# Refining a nanobody against a Paraburkholderia ACT domain-containing protein

The nanobody covered a compact surface on its target, an ACT domain-containing protein from Paraburkholderia: part of a helix, a short loop and the strand that follows. Nothing here was made or tested, and all structures and binding effects are predictions.

Target sequence: MLQSTATPATVAPRGLRSPASSAPSAPVRVPLVTLDVTVPGTSSTTGRRALQAALGKNLRLYVVTIDKRNERITFRVEVISRTLDEVIGALARALDRAILGRAVESVIRQPRDFSLGR

Starting nanobody: QVQLVESGGGLVQPGRSLRLSCAASGYTFSSYAMAWYRQAPGKQRELVASINSGGGPIYADSVKGRFTISRDNGKNTVYLQMNSLKPEDTAVYYCNVASSGYWGQGTQVTVSS

Folding the sequences together gives this model.
Amino acid sequence: MLQSTATPATVAPRGLRSPASSAPSAPVRVPLVTLDVTVPGTSSTTGRRALQAALGKNLRLYVVTIDKRNERITFRVEVISRTLDEVIGALARALDRAILGRAVESVIRQPRDFSLGR
Amino acid sequence: QVQLVESGGGLVQPGRSLRLSCAASGYTFSSYAMAWYRQAPGKQRELVASINSGGGPIYADSVKGRFTISRDNGKNTVYLQMNSLKPEDTAVYYCNVASSGYWGQGTQVTVSS
């Protein structure tokens, strides 16, 4: 029984990135976008799900108020590694009848292991 | 190529109204959310209002109850009706296709006595 034959590899070394990058990275500076978002309803679970679907990862949410009388819930939203325009555009696409507070874009140092607002 | 042309700005007294228009071309207008932003000198650009493809609006807290966003998909146009204008509404107003890099040239709104 003959061994399986190997066709000569035609793979060239492909360093889309530098092949010699091995130094530990310094902490990076990334954008942080913070704003309050008020949505219809009083369910924090439903509101969190909608915001997570709109904004994806790198999102932290806090419930600020639940106004049962007017059926509005306000979240404090913190997004890293997204620009202001990206965050607002995602919310505009995904939400209906929302009220946005003033958005603030700042820059934070992100250590190699991410920890936002701890 | 995407083109957005804002119009309808001007100089008005406090308490008056203006209606801004944004004529869009070069893409399937009805499939995208549209937004109005504004930028006053020395300030960051801020969202004023947006409207999703199904007509659902979002407003900045500072304009809720005074401004109304609407769209006419037949005319590829988004509107911003601005009522009860205040001096703090003074800014260049920009139309934008949401989540895109496509911006109009802007139209100046000045609210002054």

Numbering runs sequentially along each chain rather than by an antibody scheme. The binder's CDR2 formed backbone hydrogen bonds with target Leu95, Arg97, Ala98 and Leu100. CDR1 and CDR3 met the helix, and framework residues touched target Ile88, Ile99 and Leu100. Each mutant was built on and compared with the reference, the best design up to that point.

## 1. Ser99 to Trp

Binder Ser99, in CDR3, packed against target Gly89 and hydrogen-bonded to its backbone and to Arg93. With Trp, the predicted outcome was a large loss of affinity. The mutant had no reliable placement, perhaps because a bulky ring cannot reproduce serine's close polar contacts.

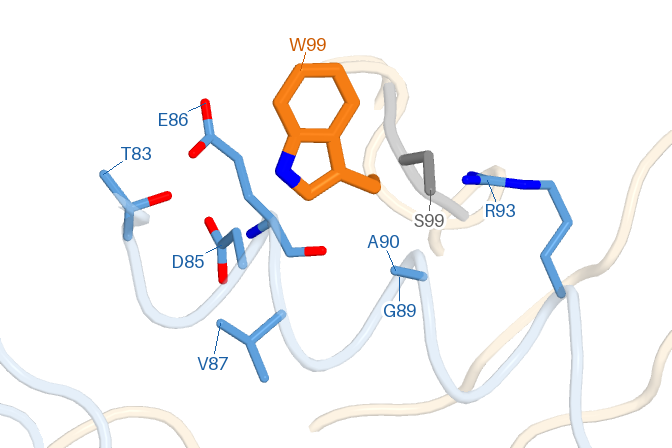
Binder Ser99 (gray) to Trp (orange), with target residues including Gly89 and Arg93 in blue. Here and below, any dashes link polar atoms that lie close in one sampled model; the text counts only contacts that most of the models share.

## 2. Ser50 to Arg

Binder Ser50, in CDR2, rested against target Ala92. With Arg, binding dropped sharply, per the model. No dependable complex emerged, suggesting too little room for a long, charged side chain.

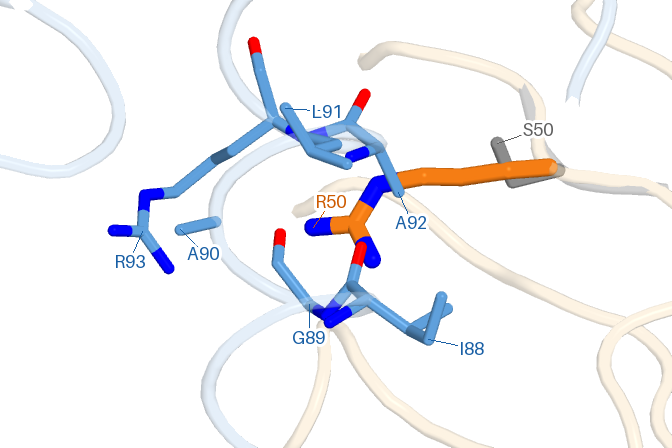
Binder Ser50 to Arg, near target Ile88, Gly89 and Ala92.

## 3. Ala33 to Ile

Binder Ala33, in CDR1, touched target Arg93. Ile was a predicted setback. The binding mode became uncertain, and the branched side chain may have crowded the helix.

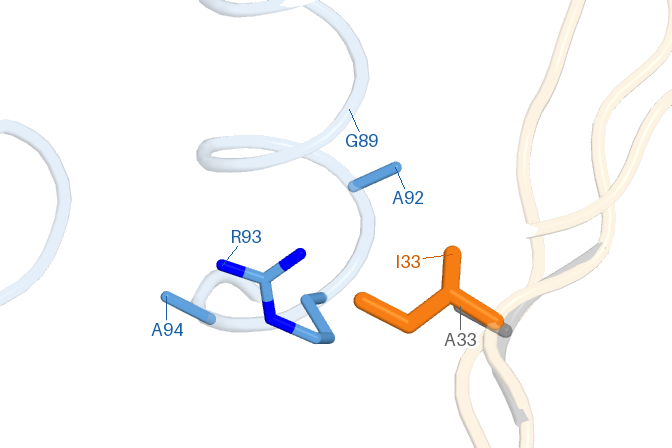
Binder Ala33 to Ile, near target Ala92 and Arg93.

## 4. Ser99 to Arg

This replacement removed the binder hydroxyl beside target Gly89 and Arg93. Modelled binding went down, with no clear placement. Like Trp, Arg is much larger than serine, and it might also have repelled target Arg93.

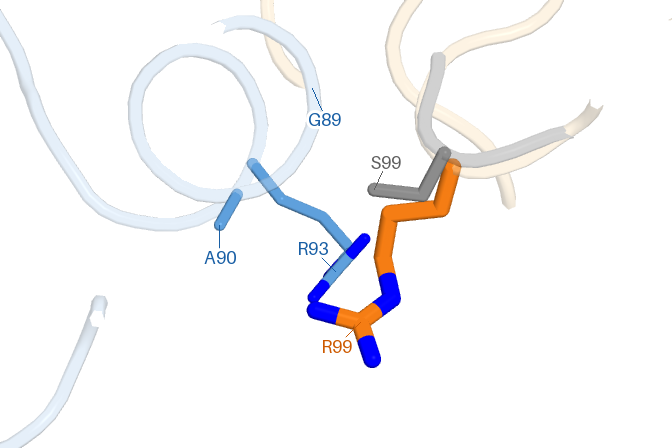
Binder Ser99 to Arg, near target Gly89, Ala90 and Arg93.

## 5. Asn52 to Met

Binder Asn52, in CDR2, hydrogen-bonded to the backbone of target Leu95. The prediction for Met was a large loss of affinity. Its contacts could not be trusted, but lacking the amide, Met probably left that backbone group without a partner.

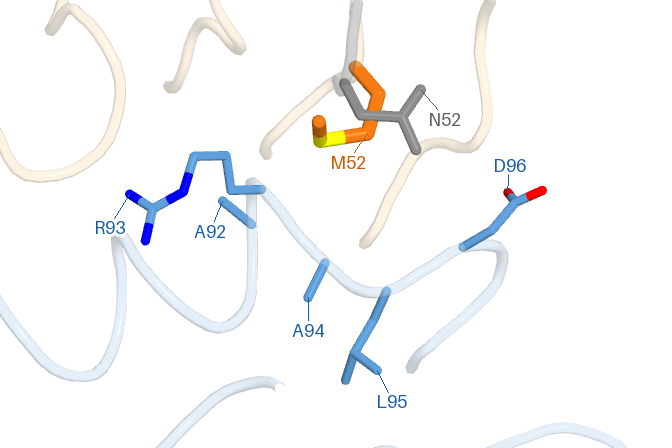
Binder Asn52 to Met, near target Arg93, Leu95 and Asp96.

## 6. Ile58 to His

Binder Ile58, in CDR2, nestled against target Leu95, Ala98 and Leu100. With His, computed binding fell steeply. The model found no convincing arrangement, and a polar ring likely suited this hydrophobic patch poorly.

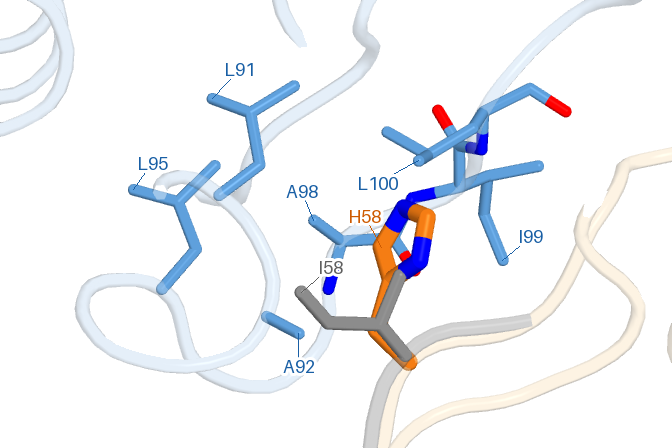
Binder Ile58 to His, near target Leu91, Leu95, Ala98 and Leu100.

## 7. Pro57 to Asp

Binder Pro57, in CDR2, shared a backbone hydrogen bond with target Arg97. Asp was a setback in the model, and its placement was unresolved. Losing proline's rigidity, or adding negative charge near target Asp96, could have been responsible.

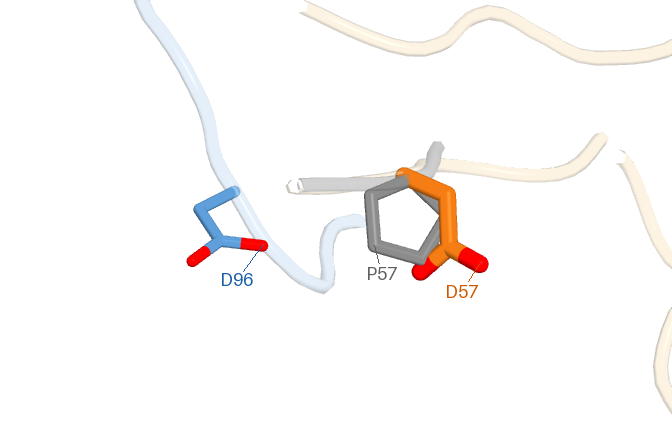
Binder Pro57 to Asp, near target Asp96.

## 8. Ser50 to Asn

This replacement put an amide where the binder's serine met target Ala92. Predicted binding went far down, without a trustworthy complex. Since Arg also fared badly, size seemed a likelier problem than charge alone.

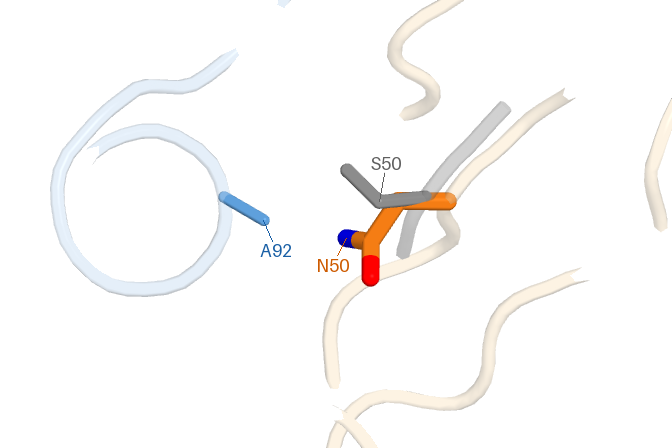
Binder Ser50 to Asn, beside target Ala92.

## 9. Gly56 to Leu

Binder Gly56, in CDR2, only grazed target Leu95 and Asp96. For Leu, the predicted outcome was a large loss of affinity. The mutant found no settled position, possibly because the loop needed a backbone shape that glycine adopts most easily.

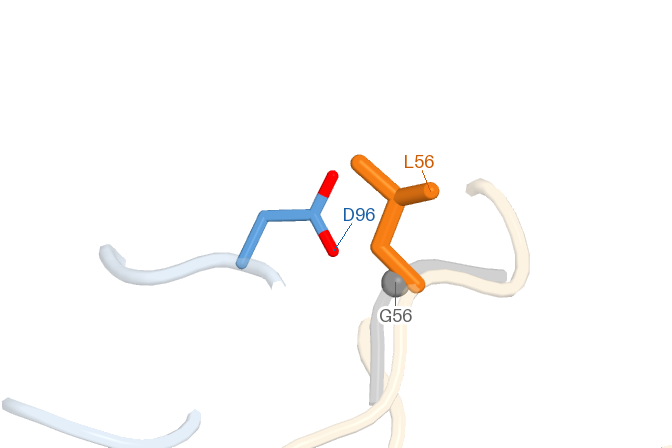
Binder Gly56 to Leu, near target Asp96.

## 10. Ile58 to Leu

Binder Ile58, lying against target Leu95, Ala98 and Leu100, was exchanged for its isomer. Binding rose, per the model. Leu58 kept those partners and added target Leu91, although binder Leu47 lost touch with target Leu100. Branching farther from the backbone may have fitted the patch better. This mutant became the reference.

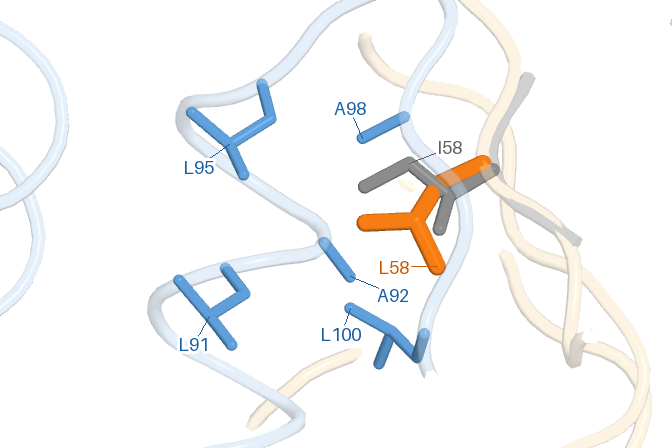
Binder Ile58 to Leu, among target Leu91, Leu95, Ala98 and Leu100.

## 11. Leu58 to Val

Binder Leu58 touched target Leu91, Leu95, Ala98 and Leu100. Val was a major predicted setback. No reliable interface formed, probably because the shorter side chain could not fill the patch.

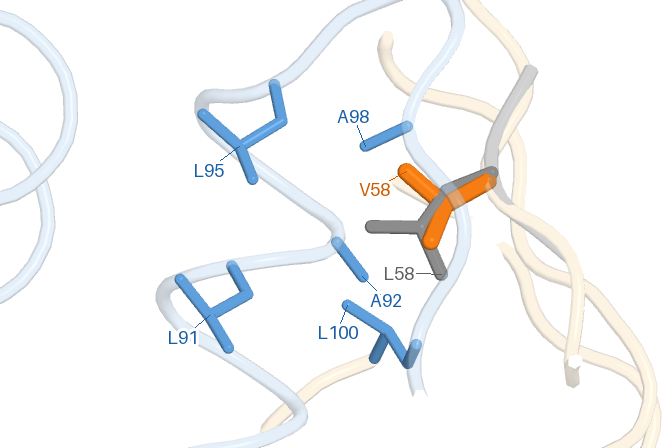
Binder Leu58 to Val, among target Leu91, Leu95, Ala98 and Leu100.

## 12. Tyr32 to Ser

Binder Tyr32, in CDR1, had no consistent contact with the target. With Ser, modelled binding went up greatly. Ser32 made no steady contact either, and binder Ser99 stopped packing against target Gly89. The contacts did not explain the gain, though an indirect effect on loop shape was possible. The replacement was carried into the reference.

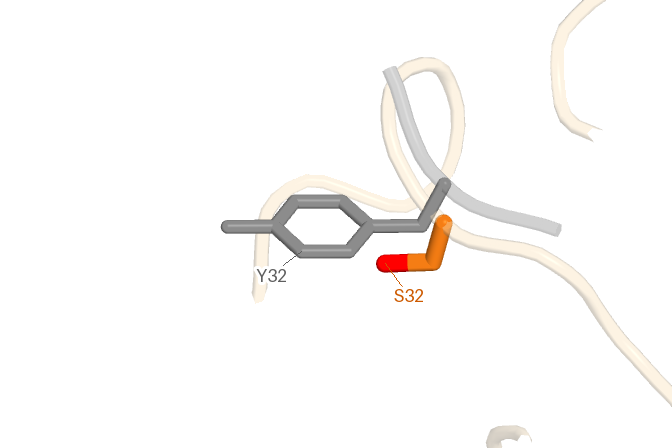
Binder Tyr32 to Ser, with no target residue close enough to be drawn.

## 13. Leu58 to Ile

This replacement restored the binder's original residue against target Leu91, Leu95, Ala98 and Leu100, now with Ser32 present. The predicted outcome was a loss of affinity. Ile58 touched all four, but packing disappeared between binder Pro57 and target Arg97, and between binder Tyr59 and target Ile99. Leucine's advantage therefore seemed to lie in how it seated its neighbours, more than in reaching target Leu91.

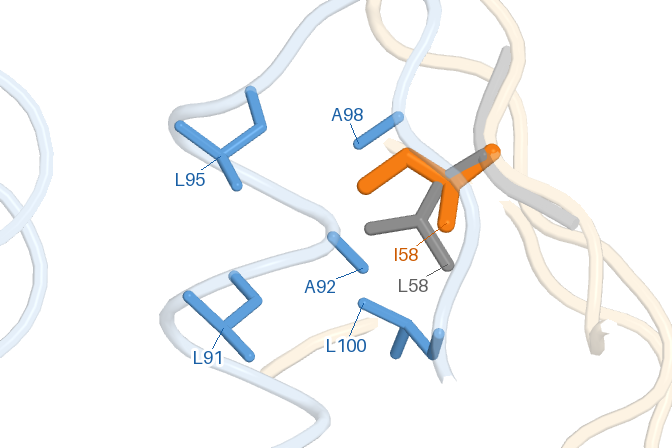
Binder Leu58 to Ile, among target Leu91, Leu95, Ala98 and Leu100.

## 14. Tyr59 to Ile

Binder Tyr59, in CDR2, made backbone hydrogen bonds with target Ala98 and Leu100 and leaned on Ile99. With Ile, binding held about steady, per the model. The bonds survived, while the Ile99 contact and the packing of binder Leu58 on target Ala98 were lost. The backbone apparently mattered more than the ring. The reference kept Tyr59.

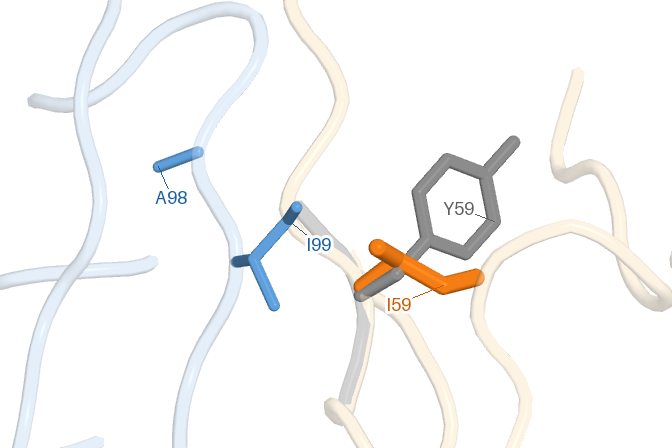
Binder Tyr59 to Ile, beside target Ala98 and Ile99.

## 15. Ser50 to Arg

Binder Ser50 still touched target Ala92 when Arg was tried alongside Ser32 and Leu58. It was a severe predicted setback, again with an uncertain binding mode. The other replacements had apparently opened no room here.

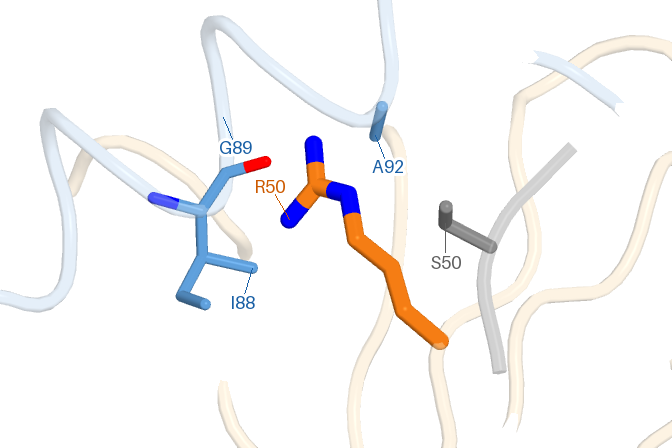
Binder Ser50 to Arg, near target Ile88, Gly89 and Ala92.

## 16. Gly56 to Arg

Binder Gly56 lightly brushed target Leu95 and Asp96. With Arg, computed binding went far down. No credible complex appeared, despite the chance of pairing with target Asp96. As with Leu, adding a side chain may have distorted the loop.

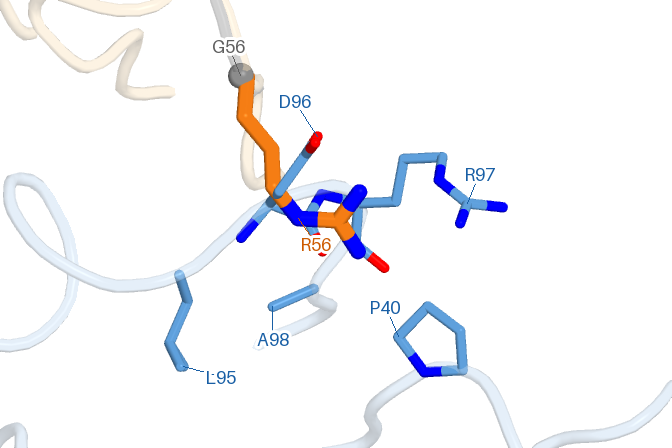
Binder Gly56 to Arg, near target Leu95, Asp96 and Arg97.

## 17. Ala98 to Ile

The binder's own Ala98, in CDR3, only skimmed target Gly89, Ala92 and Arg93. The predicted outcome for Ile was a gain of affinity. Ile98 packed against target Gly89, whose lack of a side chain plausibly left space for a larger hydrophobic group. The gain came despite binder Ala33, Ser50 and Leu58 losing their packing on target Arg93, Ala92 and Leu95, respectively. This mutant became the reference.

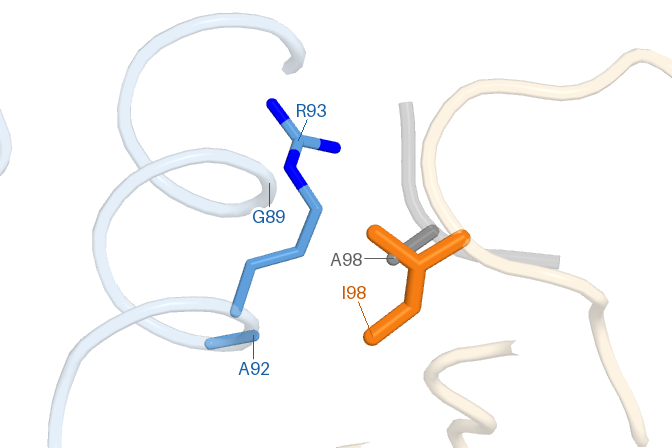
Binder Ala98 to Ile, beside target Gly89, Ala92 and Arg93.

## 18. Tyr59 to Val

Binder Tyr59 still bonded to the backbone of target Ala98 and Leu100 and touched Ile99. With Val, binding was little changed, per the model. Val59 kept both bonds without the Ile99 contact, again suggesting that the ring was dispensable. The reference remained unchanged.

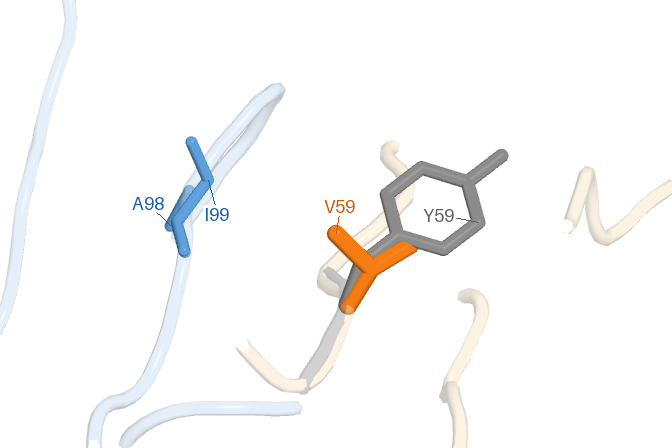
Binder Tyr59 to Val, beside target Ala98 and Ile99.

## The resulting design

The best design combined Tyr32 to Ser, Ile58 to Leu and Ala98 to Ile. It was predicted to bind far better than the starting nanobody, with a confidently modelled interface.

Final nanobody: QVQLVESGGGLVQPGRSLRLSCAASGYTFSSSAMAWYRQAPGKQRELVASINSGGGPLYADSVKGRFTISRDNGKNTVYLQMNSLKPEDTAVYYCNVISSGYWGQGTQVTVSS

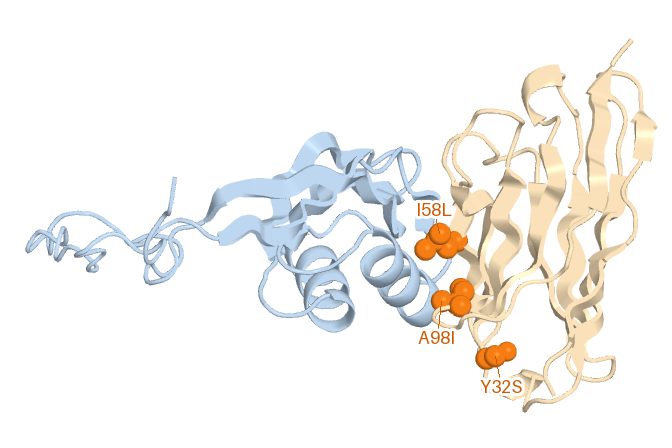
The whole final complex, with the target pale blue, the binder pale orange and the changed side chains as orange spheres.

## What this target wants from a binder

The predictions favored backbone pairing with target Arg97, Ala98 and Leu100, supplied by binder Pro57, Tyr59 and Asp61. Binder position 59 tolerated Ile or Val, whereas position 58 preferred Leu to Ile, Val or His against target Leu91, Ala98 and Leu100. Framework Leu47 and Lys64 added packing on target Ile88 and Ile99, respectively.

Along the helix and loop, the models favored a hydrophobic Ile98 over target Gly89, a small polar Ser99 bonding to target Arg93, and the Asn52 amide bonding to the backbone of target Leu95. Away from the contacts, Ser was preferred to Tyr at binder position 32, for unclear reasons.

The predictions argued against enlarging binder Ala33, Ser50, Gly56 or Ser99, removing the amide at position 52, or exchanging Pro57 for an acidic residue.